Side-chain changes in an antibody Fv directed at human cell adhesion molecule 3

The binder covers a surface made mostly of loops on the Ig-like V-type domain of human cell adhesion molecule 3. This surface combines an acidic stretch, a largely basic loop and a group of exposed hydrophobic side chains. The binder is an antibody Fv whose heavy and light chain residues are marked HC and LC; unmarked residues belong to the target, and numbering is sequential along each chain. All structures and binding effects are model predictions, and experiments might show otherwise.

Target sequence: NLSQDDSQPWTSDETVVAGGTVVLKCQVKDHEDSSLQWSNPAQQTLYFGEKRALRDNRIQLVTSTPHELSISISNVALADEGEYTCSIFTMPVRTAKSLVTV

Starting design: VH: QITLKESGPTLVKPTQTLTLTCTVSGFSVASNYVNWIRQPPGKALEWLGVILKFDVKFYNAAFMSRLTITKDNSKNQVVLTMNNMDPVDTATYYCARPLSKKNFMYFDYWGQGTLVTVSS VL: DIQMTQSPSSLSASVGDRVTITCKASQDVEDELAWYQQKPGKAPKLLIYDATTRATGVPDRFSGSGYGTDFTFTISSLQPEDIATYFCQQEILISATFGQGTKLEIK

Computed backbone of the complex, before any changes:
Amino acid sequence: NLSQDDSQPWTSDETVVAGGTVVLKCQVKDHEDSSLQWSNPAQQTLYFGEKRALRDNRIQLVTSTPHELSISISNVALADEGEYTCSIFTMPVRTAKSLVTV
Amino acid sequence: QITLKESGPTLVKPTQTLTLTCTVSGFSVASNYVNWIRQPPGKALEWLGVILKFDVKFYNAAFMSRLTITKDNSKNQVVLTMNNMDPVDTATYYCARPLSKKNFMYFDYWGQGTLVTVSS
Amino acid sequence: DIQMTQSPSSLSASVGDRVTITCKASQDVEDELAWYQQKPGKAPKLLIYDATTRATGVPDRFSGSGYGTDFTFTISSLQPEDIATYFCQQEILISATFGQGTKLEIK
């Protein structure tokens, strides 16, 4: 039997039409009492758990539980395109990436 | 009983590096969060930064270029290092535990504070 | 950066008076605001968080209200032991900014 890493988060790539709204959903089975984070392609933190870290009113919290961090970005533009990273701050840090195509 | 105590030099010369230690009892710094806040005489409190689990840190942007917060889990201590001190950095320095891990920017338990004077 | 402006900067009142202190944020901080009491020579004490919630052990005479940019802290009936400086503090954007404080004295 192969061991499954229950602390590895997962997400999926997203395609969104310019002007639309994209939802970035990140989930983990075993959070190890650690927080989830979303960051943008420029490596700026958008949300750390339920806490907003970047003032951009297009970016809103959808769900924050120990097992899920989901955010939305409305009025998406080409400049928002790129690789978003979901991180869980375990030892070592584990990441999952969502490629957002506009 | 939860206690935090700041220790380190009380006098620092301009351009020198300040190192302050927060010694914690009643909770583990390995699994909890510690903030540093300072208060210049007669002025408002200024938040400096927070260190979370697994060395995750957030700093006040005004100080981040010269500020480092680290911790030593074996000694249950959190260390503040601030480079290039200036007389305007004269303040009472506090370490503080947050209200909760969810509300980690509200400061529930404070140390007694240590006055650091920066002068020639 | 978010600035917190308190009003008034100092205040004298009599025992039993209703005391009101205001705090204005330069930007929307939602309900992410705390009030602290600081007595001379001591560290601050958290009284109110999330704009309206009293911290454990804080007497009922202390209350907070507001949302967004305008916040009010009230002592319903001033007691002699309430002589202190009071600060607001916002916590949005994983940051903390404190007001300059309101010094409260008893007449």
């Amino acid at each position: 039997n192969l061991s499954q890493d229950d602390s590895q988060p997962w997400t999926s790539d997203e395609t969104v039409v310019a002007g639309g709204t994209v939802v970035l959903k990140c989930q983990v089975k075993d959070h190890e009492d650690s927080s989830l984070q979303w960051s943008n392609p420029a490596q700026q933190t958008l949300y750390f758990g339920e806490k907003r870290a970047l003032r951009d009113n297009r970016i809103q919290l959808v769900t924050s539980t120990p097992h899920e961090l989901s955010i939305s970005i409305s009025n998406v533009a080409l400049a928002d395109e790129g690789e978003y990273t979901c991180s869980i701050f375990t030892m070592p840090v584990r990441t999952a990436k969502s490629l957002v195509t506009v | 009983q939860i206690t935090l105590k700041e220790s380190g030099p009380t006098l620092v010369k301009p351009t020198q590096t300040l190192t302050l230690t927060c010694t914690v009892s009643g909770f583990s710094v390995a699994s909890n969060y510690v903030n540093w806040i300072r208060q210049p005489p007669g002025k408002a409190l200024e938040w400096l930064g927070v260190i979370l689990k697994f060395d995750v840190k957030f700093y006040n942007a005004a100080f981040m270029s010269r500020l480092t917060i680290t911790k030593d889990n074996s000694k249950n201590q959190v260390v503040l290092t601030m480079n290039n001190m200036d007389p305007v950095d004269t303040a009472t320095y506090y370490c503080a535990r947050p209200l909760s891990k969810k509300n980690f920017m509200y400061f529930d338990y404070w140390g007694q504070g240590t006055l650091v004077t920066v002068s020639s | 950066d978010i600035q917190m402006t308190q009003s008034p900067s100092s205040l004298s009142a009599s025992v039993g008076d209703r005391v009101t202190i205001t705090c204005k944020a330069s930007q929307d901080v939602e309900d992410e605001l705390a009030w602290y009491q600081q007595k001379p020579g001591k560290a601050p004490k958290l009284l109110i968080y999330d704009a309206t919630t009293r911290a454990t052990g804080v007497p009922d005479r202390f209350s907070g209200s507001g949302y967004g940019t305008d916040f009010t802290f009230t002592i319903s009936s001033l007691q002699p032991e309430d002589i202190a400086t009071y600060f607001c503090q916002q916590e949005i954007l994983i940051s903390a900014t404190f007001g300059q404080g309101t010094k409260l004295e008893i007449k």

At the start, HC Leu52, HC Phe58, HC Phe104 and LC Ile94 gather around the target's Phe48, while HC Phe54 lies against Phe89, Thr90 and Met91. HC Lys53 and HC Lys101 form salt bridges with Asp33, HC Lys102 with Glu50, and LC Glu91 with Lys51. LC Leu93 runs along the loop from Arg52 to Arg55. Each design is built on and compared with the best so far, called the template.

Design 1 examines HC Met105Leu, which is predicted to enhance binding. Neither side chain at this CDR-H3 position keeps a contact with the target, so the contacts do not explain the gain. The less flexible leucine may help to settle the loop. The change enters the template.

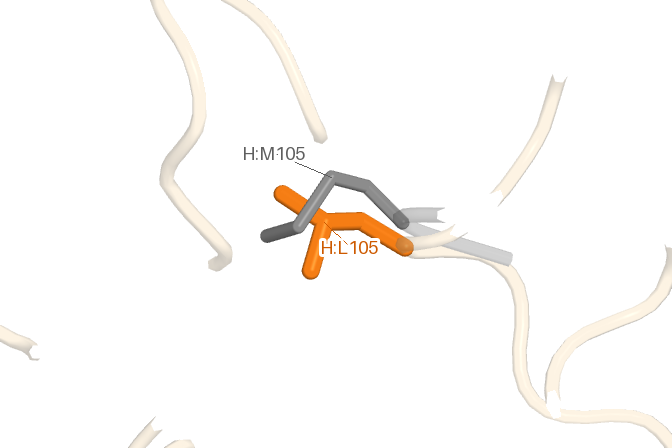
HC Met105Leu, with the old side chain gray and the new one orange; target residues, blue in close-ups, are too distant to be drawn here. Here and below, any dashes link polar atoms that lie close in one sampled model; a bond that most other predictions lack is treated as absent in the text.

With HC Val56Ile/LC Glu30Asp included, design 2 is expected to underperform the template. In CDR-H2, valine touches Phe48 and Phe89, whereas isoleucine keeps only Phe89. LC position 30 has no stable contact before or after, and HC Lys53 loses its salt bridge to Asp33. Either change could be responsible, and both are dropped.

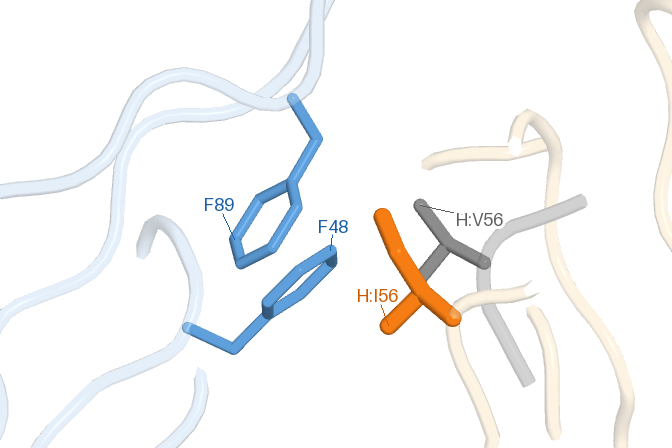
HC Val56Ile with target Phe48 and Phe89.

Upon LC Thr52Ser/Ile92Val in design 3, the modelled complex forms about as readily as before. LC position 52, in CDR-L2, does not engage the target, and LC position 92, in CDR-L3, only grazes Arg55 with either residue. Trimming these peripheral side chains seems tolerated, but the template stays as it is.

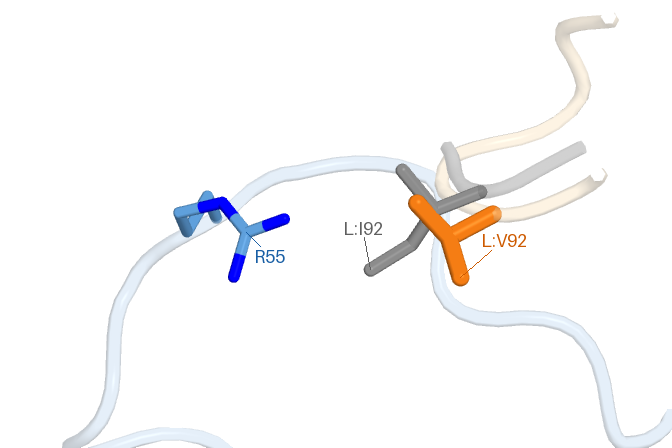
LC Ile92Val with target Arg55.

In the model of design 4, HC Phe54Leu appears to leave the Fv worse at binding. Leucine at this CDR-H2 position still meets Thr90 and Met91 but no longer reaches Phe89, and HC Lys101 loses its salt bridge to Asp33. The broad aromatic ring probably covers this patch more fully, and it is retained.

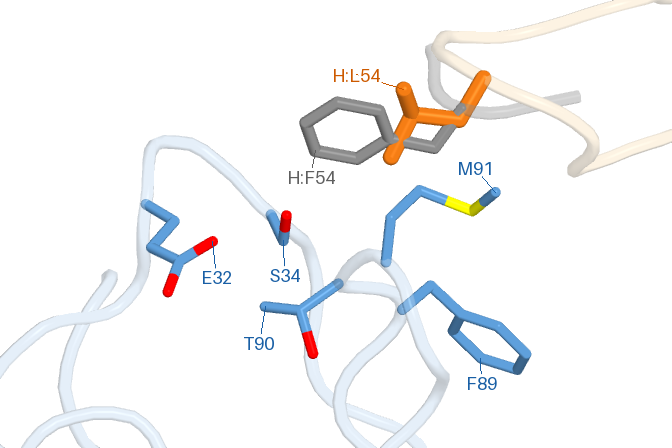
HC Phe54Leu with target Glu32, Ser34, Phe89, Thr90 and Met91.

Against the template, LC Asp28Trp in design 5 is predicted to lose slightly on binding. The backbone of the CDR-L1 aspartate hydrogen-bonds to Arg55, whereas tryptophan finds no lasting partner. Removing a negative charge near the basic loop may contribute, and the change is set aside.

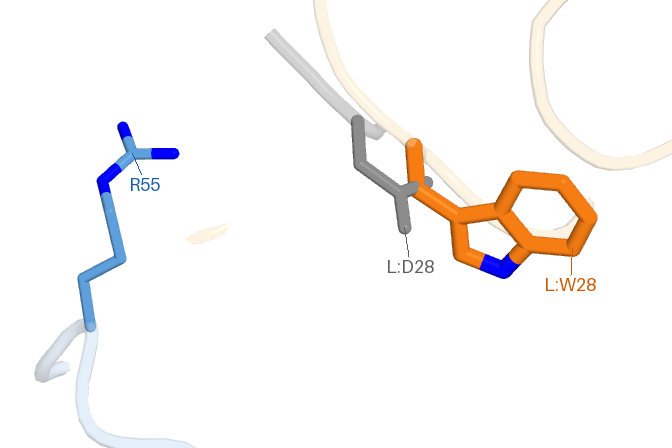
LC Asp28Trp with target Arg55.

Design 6 examines HC Phe58Glu/Lys101Glu, and the prediction is a large reduction in binding. The first change takes a CDR-H2 ring away from Phe48. The second replaces a CDR-H3 salt bridge to Asp33 with a like charge close by. Lost hydrophobic packing and repulsion are both plausible costs, though their shares cannot be separated. Neither change is kept.

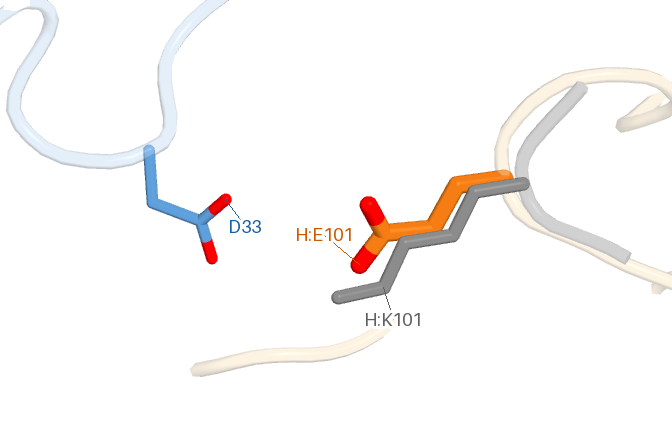
HC Lys101Glu with target Asp33.

As long as HC Lys53His is included, as in design 7, the Fv is expected to fall behind the template. Histidine gives up the CDR-H2 salt bridge to Asp33 and instead hydrogen-bonds to Ser34 and the Phe89 backbone. Its neighbour HC Phe54 leaves Thr90 and Met91 for Val93. The new contacts of a mostly neutral ring apparently do not compensate, so lysine stays.

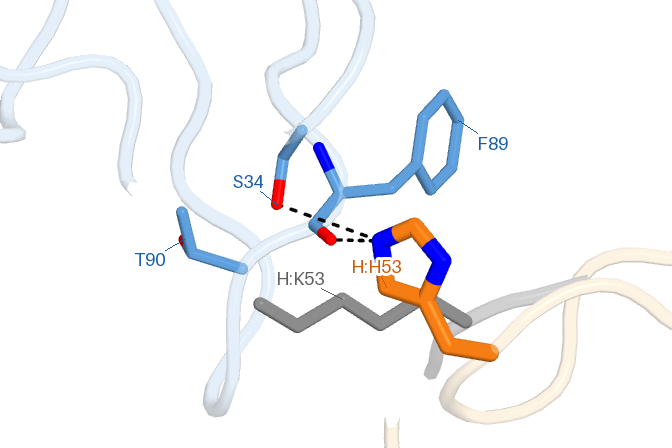
HC Lys53His with target Ser34, Phe89 and Thr90, the old binder overlaid on the new pose.

Upon HC Lys102Tyr in design 8, the complex is predicted to form about as readily. The CDR-H3 lysine rests against Glu50 and pairs with its charge, while tyrosine only brushes Glu50, Lys51 and Pro66. This salt bridge therefore seems dispensable, as solvent-exposed ion pairs often are. The template is unchanged.

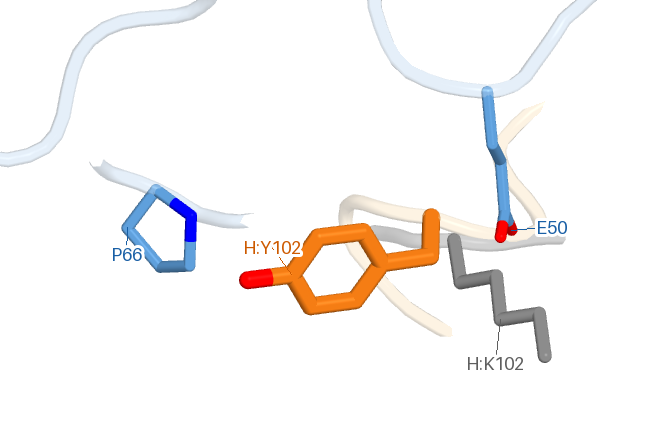
HC Lys102Tyr with target Glu50 and Pro66.

As modelled in design 9, HC Phe54Ile appears to make the Fv a poorer binder. Isoleucine holds none of the ring's contacts with Phe89, Thr90 and Met91, and HC Lys53 and HC Lys101 lose their salt bridges to Asp33. Together with the leucine result, this suggests that hydrophobicity alone is insufficient and that size and shape matter. Phenylalanine remains.

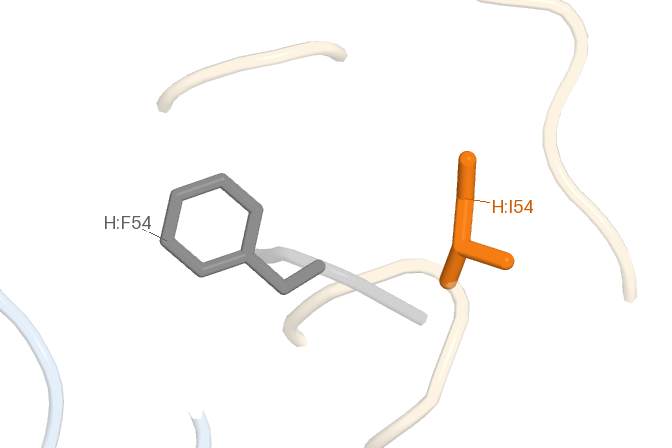
HC Phe54Ile, the old binder overlaid on the new pose, with no target residue near enough to draw.

Against the template, HC Lys101Leu/LC Leu93Trp in design 10 likely loses heavily on computed binding. Leucine cannot pair with Asp33, and the HC Lys53 salt bridge also disappears. The CDR-L3 tryptophan covers the same stretch from Arg52 to Arg55 as its predecessor, with a backbone hydrogen bond to Arg52. The contacts point toward the lost charge, but the added bulk may also cost something. Both changes are discarded.

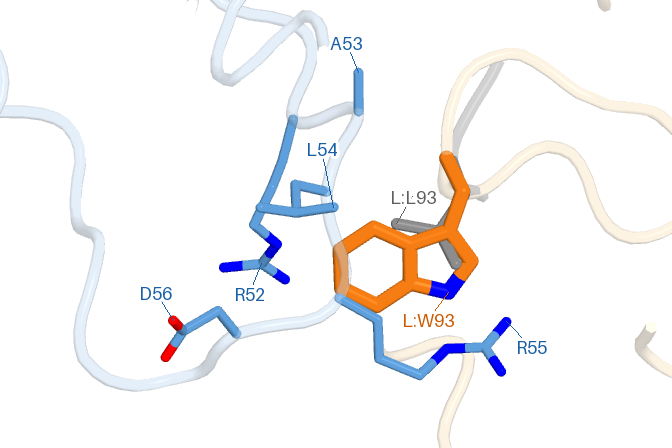
LC Leu93Trp with target Arg52, Ala53, Leu54, Arg55 and Asp56.

Design 11 examines HC Lys53Arg, which is predicted to do essentially nothing to binding. Arginine preserves the salt bridge to Asp33 and hydrogen-bonds to the backbone of Glu32 and Asp33. Set beside histidine, it suggests that a long, positively charged side chain is what suits this acidic loop. The template keeps lysine.

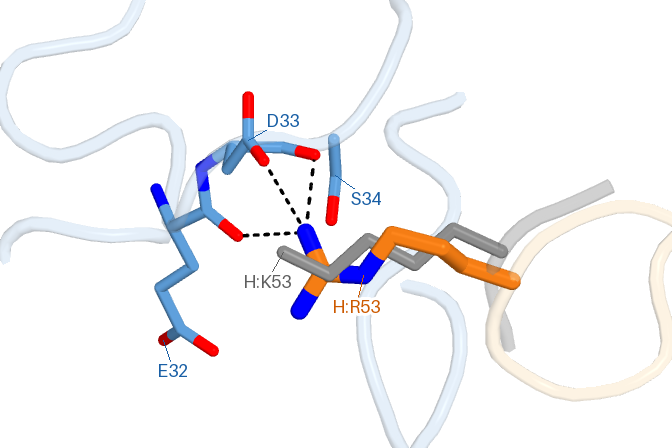
HC Lys53Arg with target Glu32, Asp33 and Ser34.

With HC Phe58Trp included, design 12 is expected to outbind the template slightly. The larger ring stays on Phe48 and extends to Thr45, and LC Ile94 also comes against Phe48. Somewhat fuller burial of this hydrophobic patch may account for the small gain. The change is carried forward alongside HC Met105Leu.

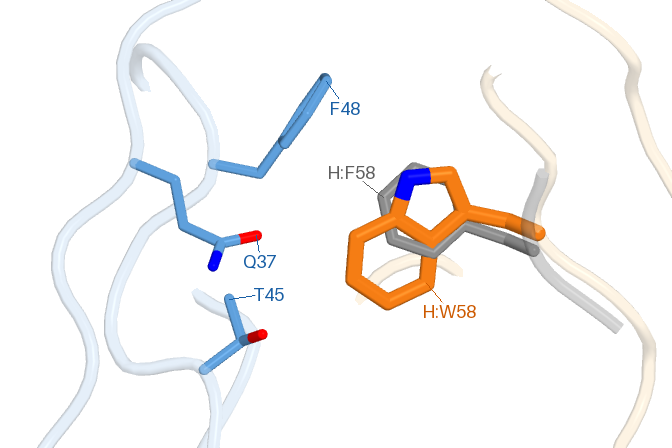
HC Phe58Trp with target Gln37, Thr45 and Phe48.

Upon LC Ile94Trp in design 13, the modelled complex forms far less readily. The CDR-L3 isoleucine fits among Phe48, Lys51 and Ala53. With tryptophan the Fv cannot be placed reliably on the target, so its new contacts are unknown. The indole may simply be too large for the space, and isoleucine is kept.

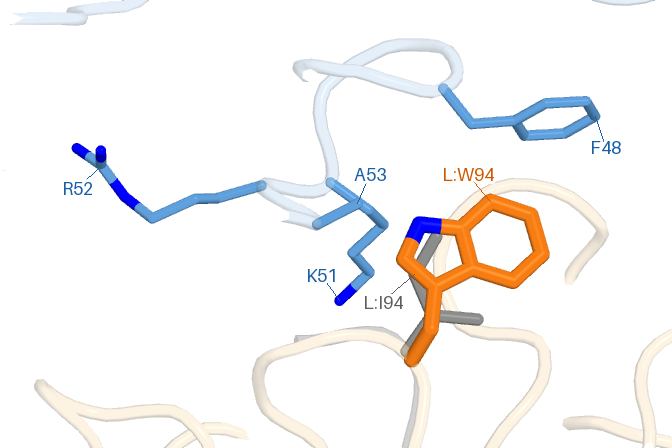
LC Ile94Trp with target Phe48, Lys51, Arg52 and Ala53.

In the model of design 14, LC Asp28Gln appears to weaken binding. The backbone hydrogen bond to Arg55 survives, so that bond does not explain the result. Elsewhere, HC Lys101 loses Asp33 and HC Phe54 loses Thr90. Like tryptophan, glutamine removes a negative charge near Arg55, which may be their common cost. It is not adopted.

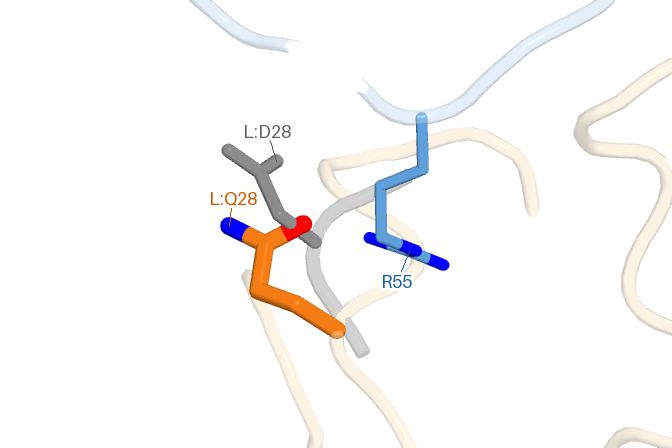
LC Asp28Gln with target Arg55.

Against the template, HC Lys101Tyr in design 15 is predicted to lose on binding. The salt bridge to Asp33 goes, and tyrosine establishes no persistent contact in its place. Because this change is made alone, it gives more direct evidence that the positive charge here is useful. Lysine stays.

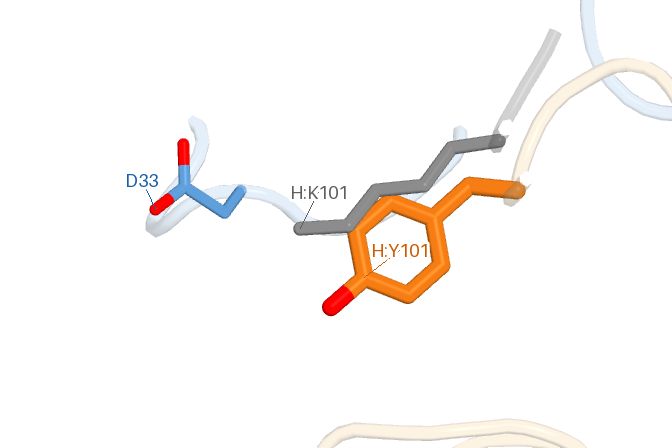
HC Lys101Tyr with target Asp33.

Design 16 examines LC Asp28Glu, and the prediction is no appreciable effect on binding. Glutamate keeps both the backbone hydrogen bond to Arg55 and the negative charge. Since the similarly sized glutamine fares worse, charge seems to matter more than length here. The template retains aspartate.

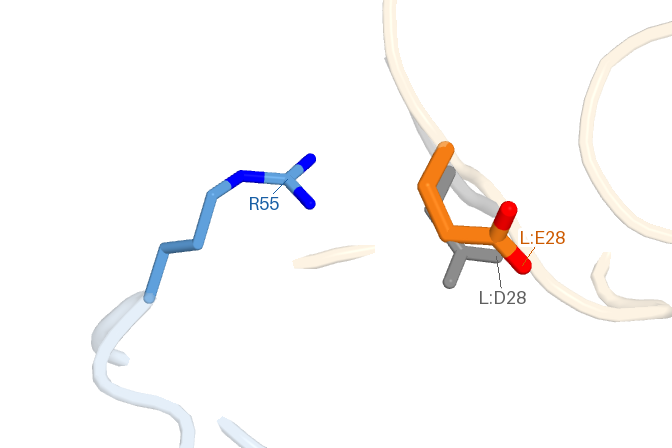
LC Asp28Glu with target Arg55.

With HC Val56Tyr/Trp58Phe included, design 17 is expected to outbind the template. Tyrosine gives up valine's contact with Phe48 but stays against Phe89 and adds a hydrogen bond to the Thr90 backbone. The restored HC Phe58 keeps Phe48 and releases Thr45, while LC Glu30 gains a salt bridge to Arg52. This design differs from design 1 only by the tyrosine, which is thus the likely source of the gain, perhaps by combining ring packing with a polar anchor. It becomes the template.

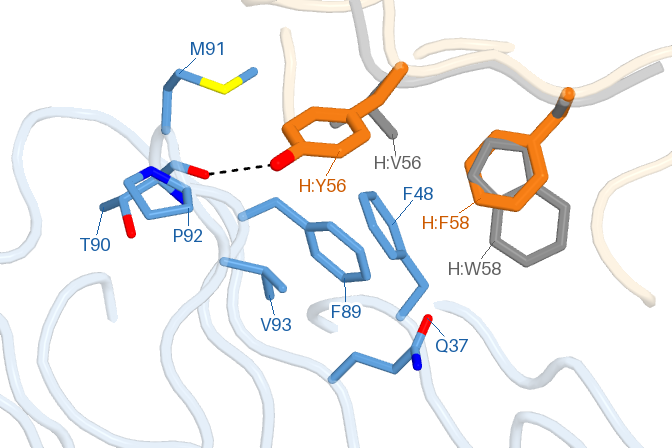
HC Val56Tyr/Trp58Phe with target Gln37, Phe48 and Phe89 through Val93.

Upon LC Glu30Gln in design 18, the complex is predicted to form slightly less readily. The neutral amide loses the CDR-L1 salt bridge to Arg52, and HC Tyr56 exchanges its hydrogen bond to Thr90 for one to Gln37. A modest electrostatic contribution from the glutamate would fit this result, and the change is not kept.

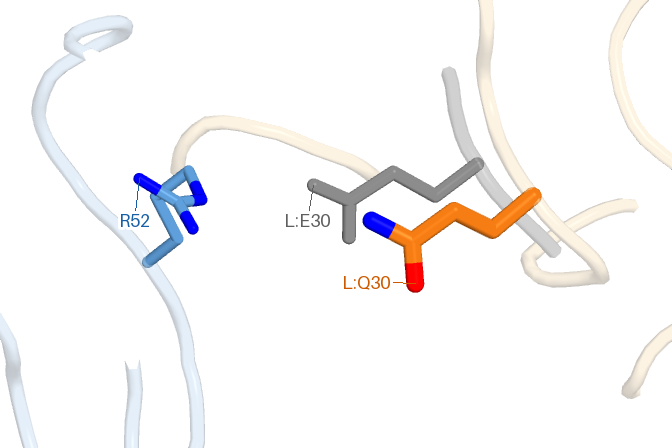
LC Glu30Gln with target Arg52.

In the model of design 19, HC Tyr56Val/Lys101Glu appears to leave the Fv far worse at binding. Valine touches Phe48 and Phe89 but cannot supply the hydrogen bond to Thr90, and glutamate forfeits the salt bridge to Asp33. Earlier designs suggest that both changes contribute, in unknown proportion, and neither is retained.

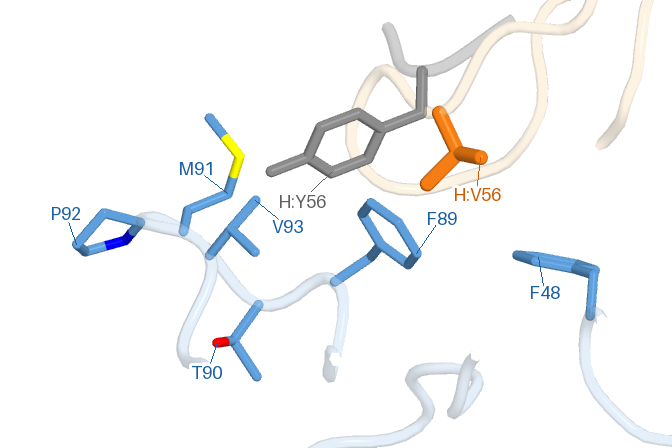
HC Tyr56Val with target Phe48 and Phe89 through Val93.

The best design overall is design 17, which carries HC Val56Tyr/Met105Leu relative to the start and is predicted to bind far better than the starting Fv, with a confidently modelled interface.

Final design: VH: QITLKESGPTLVKPTQTLTLTCTVSGFSVASNYVNWIRQPPGKALEWLGVILKFDYKFYNAAFMSRLTITKDNSKNQVVLTMNNMDPVDTATYYCARPLSKKNFLYFDYWGQGTLVTVSS VL: DIQMTQSPSSLSASVGDRVTITCKASQDVEDELAWYQQKPGKAPKLLIYDATTRATGVPDRFSGSGYGTDFTFTISSLQPEDIATYFCQQEILISATFGQGTKLEIK

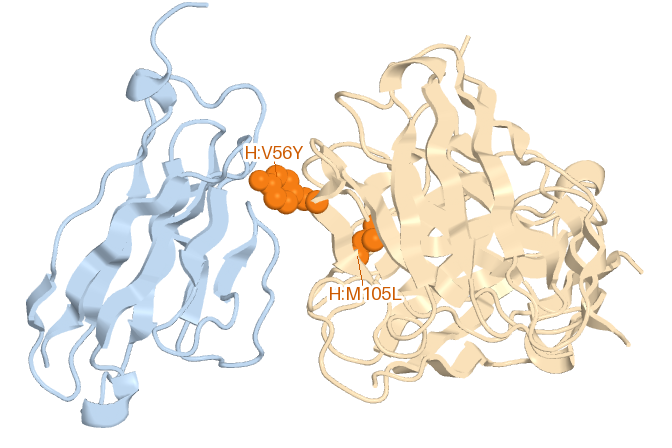
The whole final complex, with the target pale blue, the binder pale orange and the side chains of HC Val56Tyr/Met105Leu as orange spheres.

Taken together, the predictions favor aromatic CDR-H2 residues over the target's hydrophobic surface: phenylalanine at HC 54 by Thr90 and Met91, tyrosine at HC 56 against Phe89 and the Thr90 backbone, and phenylalanine or tryptophan at HC 58 on Phe48. They also favor leucine over methionine at HC 105, although it makes no lasting contact. In CDR-L3, LC Leu93 and LC Ile94 provide aliphatic packing along the loop around Ala53.

Around this core, the predictions favor complementary charges. The acidic loop at Asp33 suits lysine at HC 101 and lysine or arginine at HC 53, while Arg55 and Arg52 suit acidic residues at LC 28 and, more weakly, LC 30. The charge at HC 102 appears optional. The choices to avoid are a neutral or acidic residue at HC 101, histidine at HC 53, an aliphatic replacement for the ring at HC 54, and a side chain as bulky as tryptophan at LC 94.